Side-chain chemistry in a minibinder for SsgA

A protein surface that mixes greasy side chains with acidic loops asks two things of a binder at once. It has to cover the hydrocarbon closely, and it has to offer partners to any polar groups it cuts off from water. This is the problem posed by a site on SsgA from Propionibacteriales, a member of the Streptomyces sporulation and cell division protein family.

The target sequence, which may be one domain of the protein: MTHALPLRLIDGTGAALRLTAELRYDAADPYAVDAVFHTGEPRGVRWVFARELLSEGLFRPTGEGDVHVSPLVDENGRAIVLIELRSPDGEAVLHAPAEGLATFLQSTYSIISPGEESGHVDLDLLVEELRRSSGPAL

The starting design, a helical minibinder of 87 residues: SLYEELKELTDLLIKGVYTMSNSYFDAFKEKLIEIVEGFNKKQAEILKKYLLKLMKKLYPGKIGPEGKQKMEDLEDFIKELVKKKKN

Backbone model:
Amino acid sequence: MTHALPLRLIDGTGAALRLTAELRYDAADPYAVDAVFHTGEPRGVRWVFARELLSEGLFRPTGEGDVHVSPLVDENGRAIVLIELRSPDGEAVLHAPAEGLATFLQSTYSIISPGEESGHVDLDLLVEELRRSSGPAL
Amino acid sequence: SLYEELKELTDLLIKGVYTMSNSYFDAFKEKLIEIVEGFNKKQAEILKKYLLKLMKKLYPGKIGPEGKQKMEDLEDFIKELVKKKKN
Repeated sequence: MTHALPLRLIDGTGAALRLTAELRYDAADPYAVDAVFHTGEPRGVRWVFARELLSEGLFRPTGEGDVHVSPLVDENGRAIVLIELRSPDGEAVLHAPAEGLATFLQSTYSIISPGEESGHVDLDLLVEELRRSSGPAL
Repeated sequence: SLYEELKELTDLLIKGVYTMSNSYFDAFKEKLIEIVEGFNKKQAEILKKYLLKLMKKLYPGKIGPEGKQKMEDLEDFIKELVKKKKN
């Protein structure tokens, strides 16, 4: 499932650059949102976010480390989400429309509900291997 | 059950990796200690291999210096815990 989201990149001078993010969600990786930011690169710049981090960040400042997500109101009184990214290549500050992000997240919840992500981790082979190794000897 | 214990363990790891939350990492470490205490060395090695592989799958992209340090510290914790396990 893919959703295009317009956002603004805030540079070091405070100037805003418009760009598009493609947000992707797949039941095969139920905890993650895959984002591709189109900054002029042929394939864009890829980031992976926790769905939980994005969801919490709609309502309160969230994140520890490389990704911080916070609710904010822009200069026109519109609800946005501030996304702060840190990487070896530098730091970025993004403003995303809160409604658009919320709509995307609701669509992901229709695929896998919040809190039901762990049901999609295949542990059966691990459990079998561990049980086989619990016997005598070896 | 072993399935339920592993489900809780992996859920804590996955949530920790994607949020970079010290709370989830601390809970993961405590749960891992509890599980490994009941394992023999072979079982602990199997679990270590699985967890390290899972960690690579969950966060394959670029991360900043703080996230990289957290991931390295967690890998070291897993490796040291299993290394200390007696045969």

On the target, Leu123, Leu126, Val127 and Leu130 form a hydrophobic strip along a helix and the loop leading into it. Tyr31, Ala32, Val48 and Ala50 make another patch, and Glu64, Gly65 and Asp66 form an acidic loop. All structures and binding effects described here are computed, and none has been measured. Each mutant is made from the best design so far and compared with it.

Problem: What does Y50F, in the binder's third helix, do to the design?

Solution: The mutant ranks about the same, so the starting design stays. Binder Tyr50 rests against target Leu123 and Leu126, and phenylalanine does likewise. The ring appears to supply the contact, with little help from the hydroxyl.

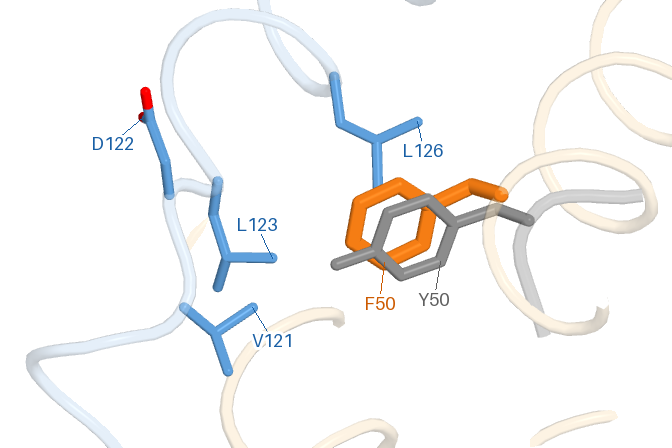
Y50F beside target Val121, Asp122, Leu123 and Leu126, with the old side chain in gray, the new one in orange and target residues in blue. In every panel, a dashed line is a polar contact in that particular model; the text follows the consensus of the predictions, so the two can differ.

Problem: How does M20K, in the loop after the first helix, fare?

Solution: Predicted binding is essentially unchanged, and methionine stays. Binder Met20 only grazes target Glu64, and so does lysine. A positive charge might seem to suit an acidic loop, but no salt bridge forms.

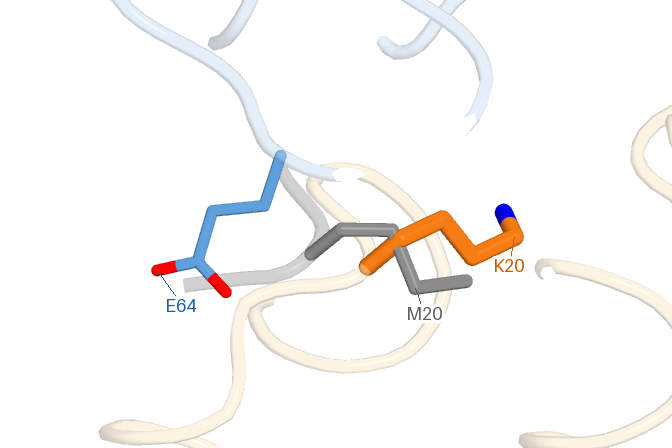
M20K beside target Glu64.

Problem: What follows from T10V, which trades a hydroxyl for a methyl group in the first helix?

Solution: This is a far better predicted binder, and it becomes the best design so far. Binder Thr10 scarcely reaches target Leu123, whereas valine settles against both Val121 and Leu123. Nearby, binder Tyr3 gains a hydrogen bond to the Leu123 backbone. Threonine and valine have nearly the same shape, so the likely gain comes from replacing a polar group with hydrocarbon in a greasy neighborhood.

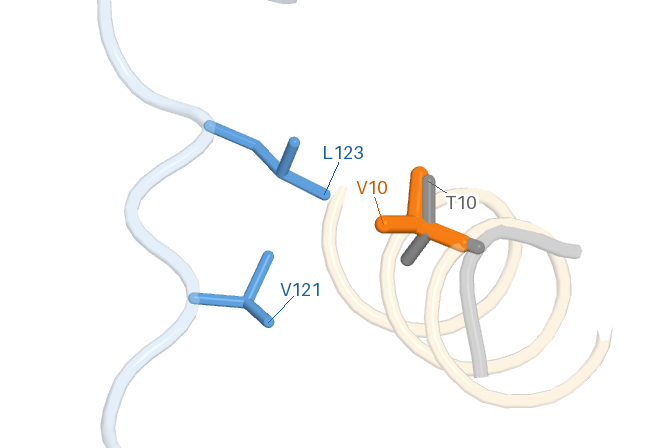
T10V beside target Val121 and Leu123.

Problem: How does Y3K, near the start of the first helix, compare?

Solution: It ranks higher and is carried forward along with Val10. Binder Tyr3 lies against target Leu123, Asp124 and Val127 and hydrogen bonds to the Leu123 backbone. Lysine gives up Leu123, keeps Val127 and forms a salt bridge with Asp124. It probably suits this edge of the strip because it offers a hydrocarbon stem to the valine and a charged tip to the aspartate.

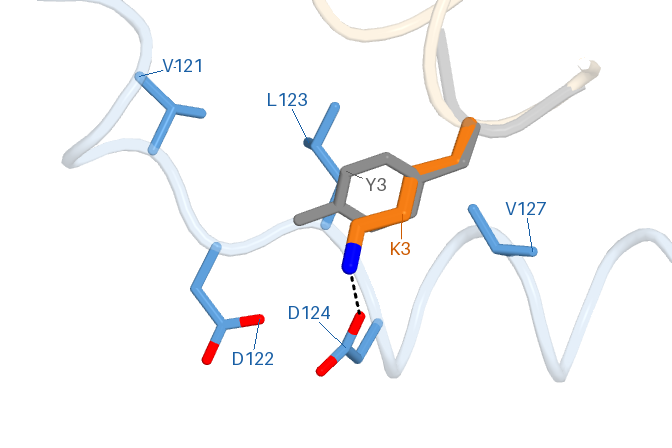
Y3K with target Leu123, Asp124, Val127 and their neighbors.

Problem: What happens with T19V, at the far end of the first helix?

Solution: The mutation is computed to be unfavorable, and threonine stays. Binder Thr19 lightly brushes target Ala50 and Glu64, while valine presses against Glu52. Putting hydrocarbon beside a carboxylate may hinder its hydration without offering a hydrogen bond in return. The swap is the same as at position 10, but the surroundings differ.

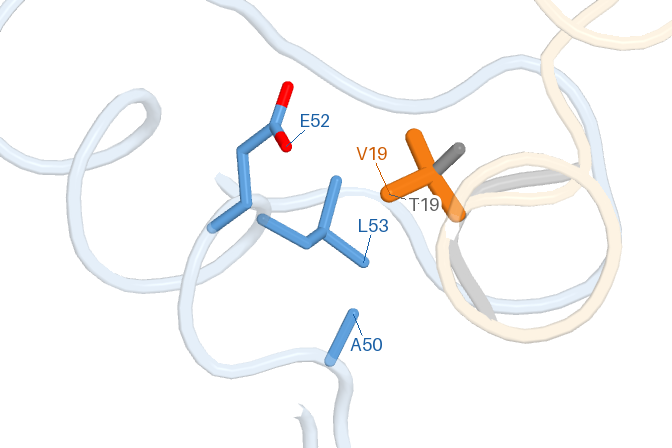
T19V beside target Ala50, Glu52 and Leu53.

Problem: What is the effect of L6F, which puts an aromatic ring in the first helix?

Solution: The mutant ranks far lower and is dropped. Binder Leu6 fits against target Leu126 and Leu130. Phenylalanine touches these and Val127 too, but binder Asn40 and Gln43 lose their hydrogen bonds to the target backbone at Ser133 and Leu130, respectively. The larger ring may nudge the target helix out of position, gaining local contact at its neighbors' expense.

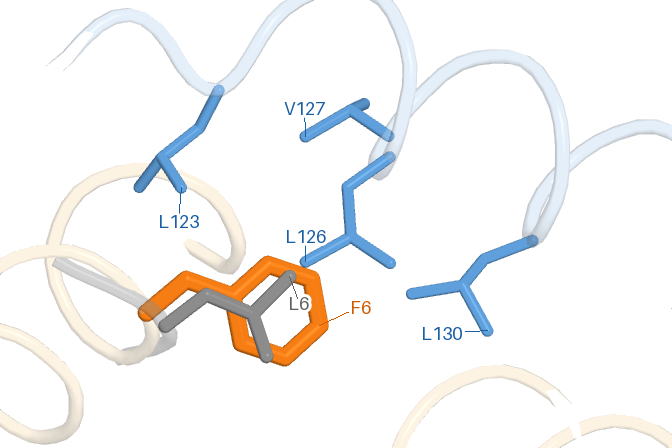
L6F among target Leu123, Leu126, Val127 and Leu130.

Problem: What does M20Q, an amide in the loop after the first helix, change?

Solution: It gives a better predicted binder, and Gln20 joins Lys3 and Val10 in the best design so far. Before the mutation, binder Met20 sits against target Gly65. Glutamine keeps that contact and hydrogen bonds to both the backbone and side chain of Asp66. A close approach between the negative charges of binder Glu66 and target Asp66 also disappears. The new hydrogen bonds, which neither methionine nor lysine makes, plausibly explain the gain.

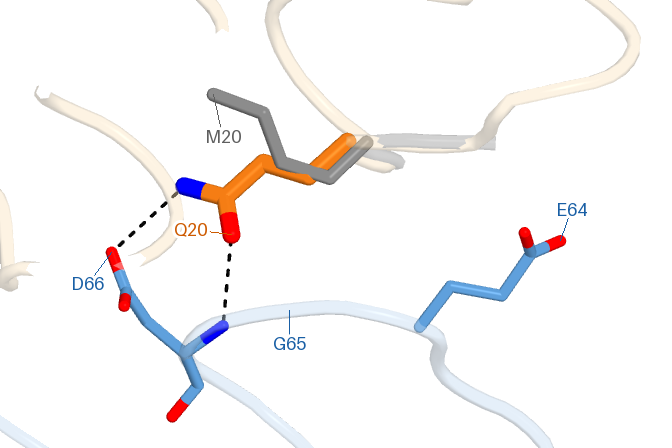
M20Q beside target Glu64, Gly65 and Asp66.

Problem: How does the design respond to K42A, which shortens a side chain in the third helix?

Solution: Its rank hardly moves, and lysine is retained. Binder Lys42 leans on target Ser133, which alanine only just reaches. That contact seems to contribute little.

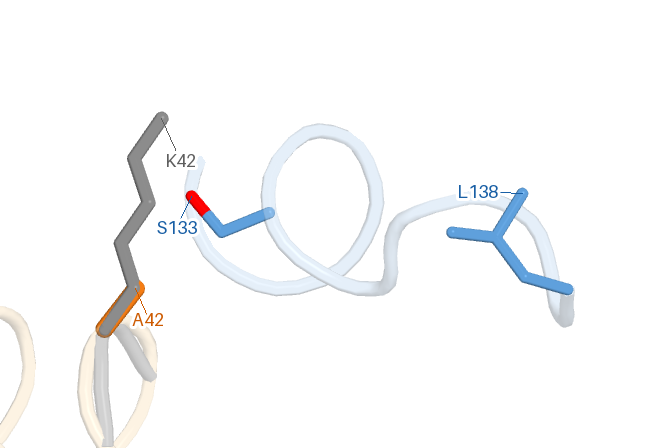
K42A with target Ser133 and Leu138.

Problem: What comes of Y24R, in the second helix?

Solution: The change is computed to be neutral, so tyrosine stays. Binder Tyr24 touches target Glu52 and hydrogen bonds to it, and arginine forms a salt bridge there instead. Elsewhere, binder Asn22 loses a hydrogen bond to target Glu64. The salt bridge replaces an existing polar interaction, which may be why it brings no net benefit.

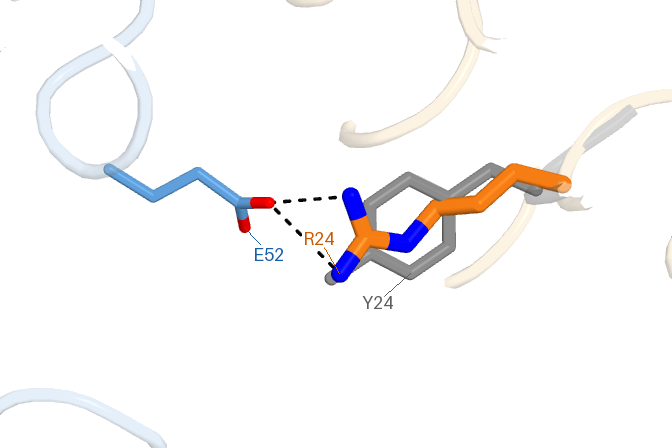
Y24R beside target Glu52.

Problem: What does E66Q, which removes a charge from the fourth helix, do?

Solution: The mutant ranks level with the best design so far and is not kept. Like binder Glu66, glutamine contacts target Gly65 and uses its backbone to hydrogen bond to Asp66. It also rests against Asp66. The backbone bond is available to either residue, which fits the lack of change.

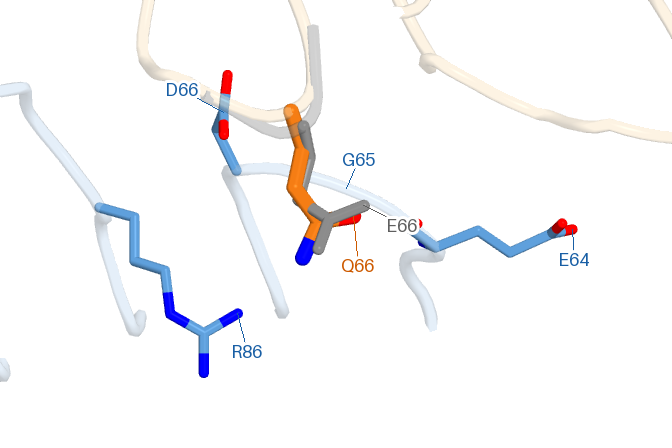
E66Q with target Glu64, Gly65, Asp66 and Arg86.

Problem: How does Y18H, a smaller ring in the first helix, perform?

Solution: It is about an equal predicted binder, and tyrosine remains. Binder Tyr18 hydrogen bonds to target Asp29 and lies across Tyr31, Ala32, Val48 and Ala50. Histidine no longer reaches Val48 but preserves the hydrogen bond and most of the coverage. Either polar ring appears to serve.

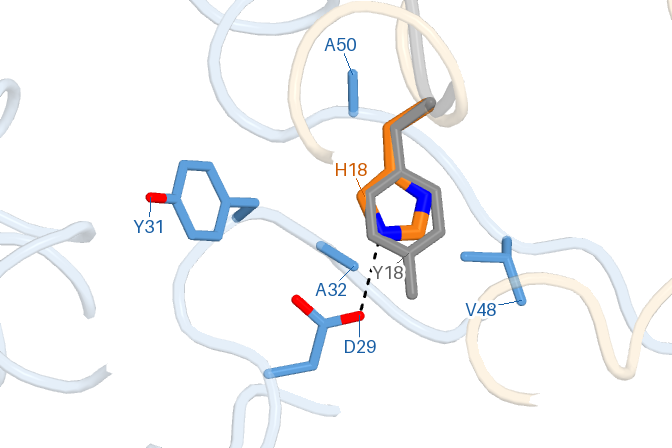
Y18H among target Asp29, Tyr31, Ala32, Val48 and Ala50.

Problem: What happens when D11N turns an acid into an amide in the first helix?

Solution: There is no appreciable change in rank, so aspartate stays. Binder Asp11 and its replacement both hydrogen bond to target Tyr31 and touch Ser118, though asparagine sits less snugly against Tyr31. The hydrogen bond apparently needs no charge. A new salt bridge between binder Lys15 and target Glu52 does not lift the mutant either.

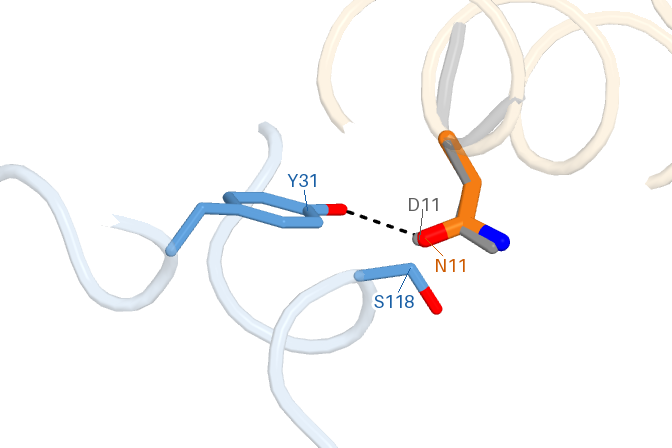
D11N beside target Tyr31 and Ser118.

Problem: Where does F39Y, in the loop before the third helix, place the design?

Solution: It ranks about where it was, and phenylalanine is kept. Either ring at binder position 39 lies against target Leu130, and the added hydroxyl finds no hydrogen-bond partner on the target.

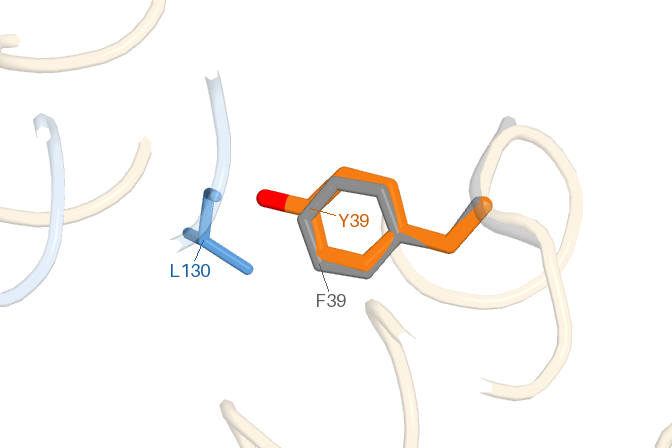
F39Y beside target Leu130.

Problem: What is the result of G64L, which adds a side chain to the loop before the fourth helix?

Solution: This is a far poorer predicted binder, and glycine stays. The backbone of binder Gly64 hydrogen bonds to target Asp66. Leucine touches Asp66, Arg86 and Ser87 but loses that bond, and binder Gln20 loses its bond to the Asp66 backbone. The added bulk probably keeps the loops from meeting as before.

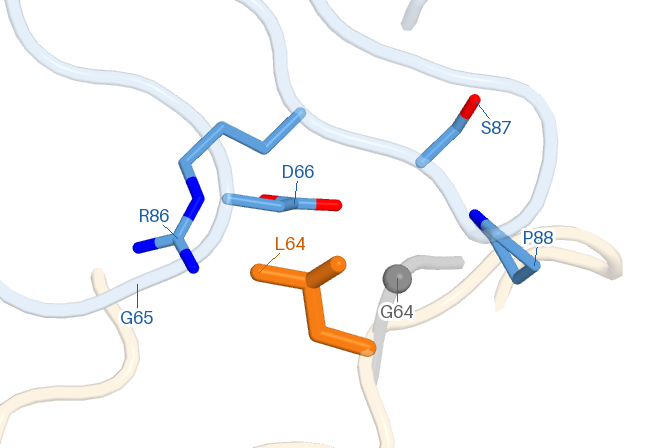
G64L with target Gly65, Asp66, Arg86, Ser87 and Pro88.

Problem: How does Q20Y, a ring in the loop after the first helix, turn out?

Solution: The mutation is computed to be strongly unfavorable, so glutamine remains. Tyrosine still covers target Gly65 and Asp66, but the hydrogen bonds from binder Gln20 to Asp66 vanish, as does a bond from binder Asn22 to target Glu64. Although tyrosine can hydrogen bond, its rigid ring likely cannot place the hydroxyl where the amide sits, and may disturb its neighbors.

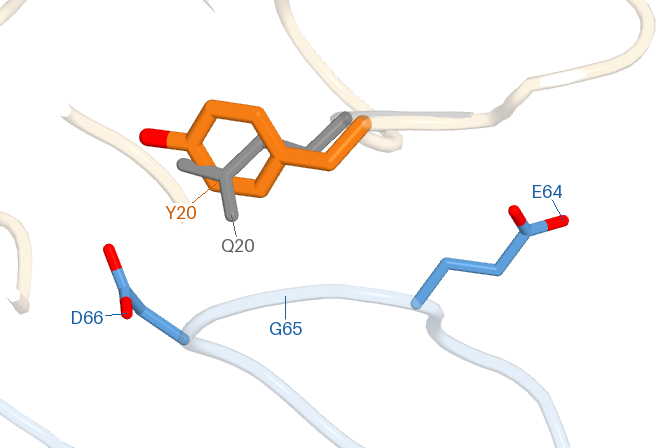
Q20Y beside target Glu64, Gly65 and Asp66.

Problem: What does G64R, a positive charge in the loop before the fourth helix, do?

Solution: The mutant ranks far lower and is set aside. Arginine reaches target Trp47 and forms a salt bridge with Asp66, but the backbone hydrogen bond made by binder Gly64 is lost. Binder Glu66 also comes close to the like charge of target Asp66. With leucine and arginine both faring so poorly, this position seems to depend on glycine's small size or backbone flexibility.

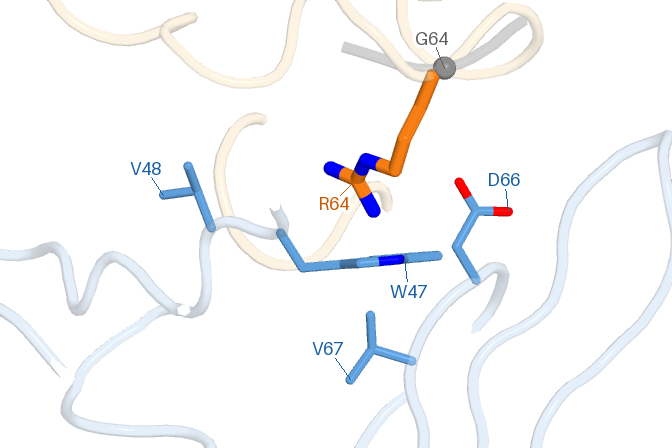
G64R with target Trp47, Val48, Asp66 and Val67, with the old binder laid onto the new pose.

The best design overall is Y3K+T10V+M20Q. It ranks far higher than the start, and its interface is predicted with confidence.

Its sequence: SLKEELKELVDLLIKGVYTQSNSYFDAFKEKLIEIVEGFNKKQAEILKKYLLKLMKKLYPGKIGPEGKQKMEDLEDFIKELVKKKKN

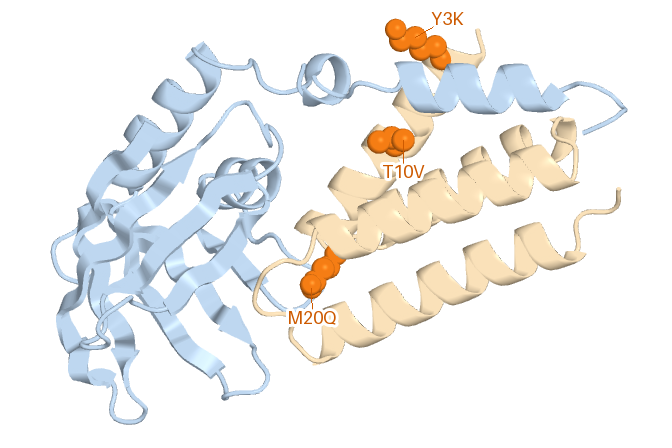
The whole final complex, with the target in pale blue, the binder in pale orange and the side chains of Y3K+T10V+M20Q as orange spheres.

Along the target's hydrophobic strip, the predictions favor nonpolar side chains of fitting size: binder Leu6, Val10 and Ile46, with aromatic rings at 39 and 50. Polar contacts border them, from binder Lys3 to target Asp124 and from binder Asn40 and Gln43 to the target backbone. Around target Tyr31, the models favor a hydrogen-bonding ring at binder position 18 and accept either an acid or an amide at 11.

At the acidic loop, the predictions favor well-placed hydrogen bonds to target Asp66, supplied by the amide of binder Gln20 and the backbone around Gly64. They argue against bulk at binder position 64, phenylalanine at 6, tyrosine at 20 and valine at 19. An extra contact or salt bridge is not expected to help when it costs the hydrogen bonds already in place.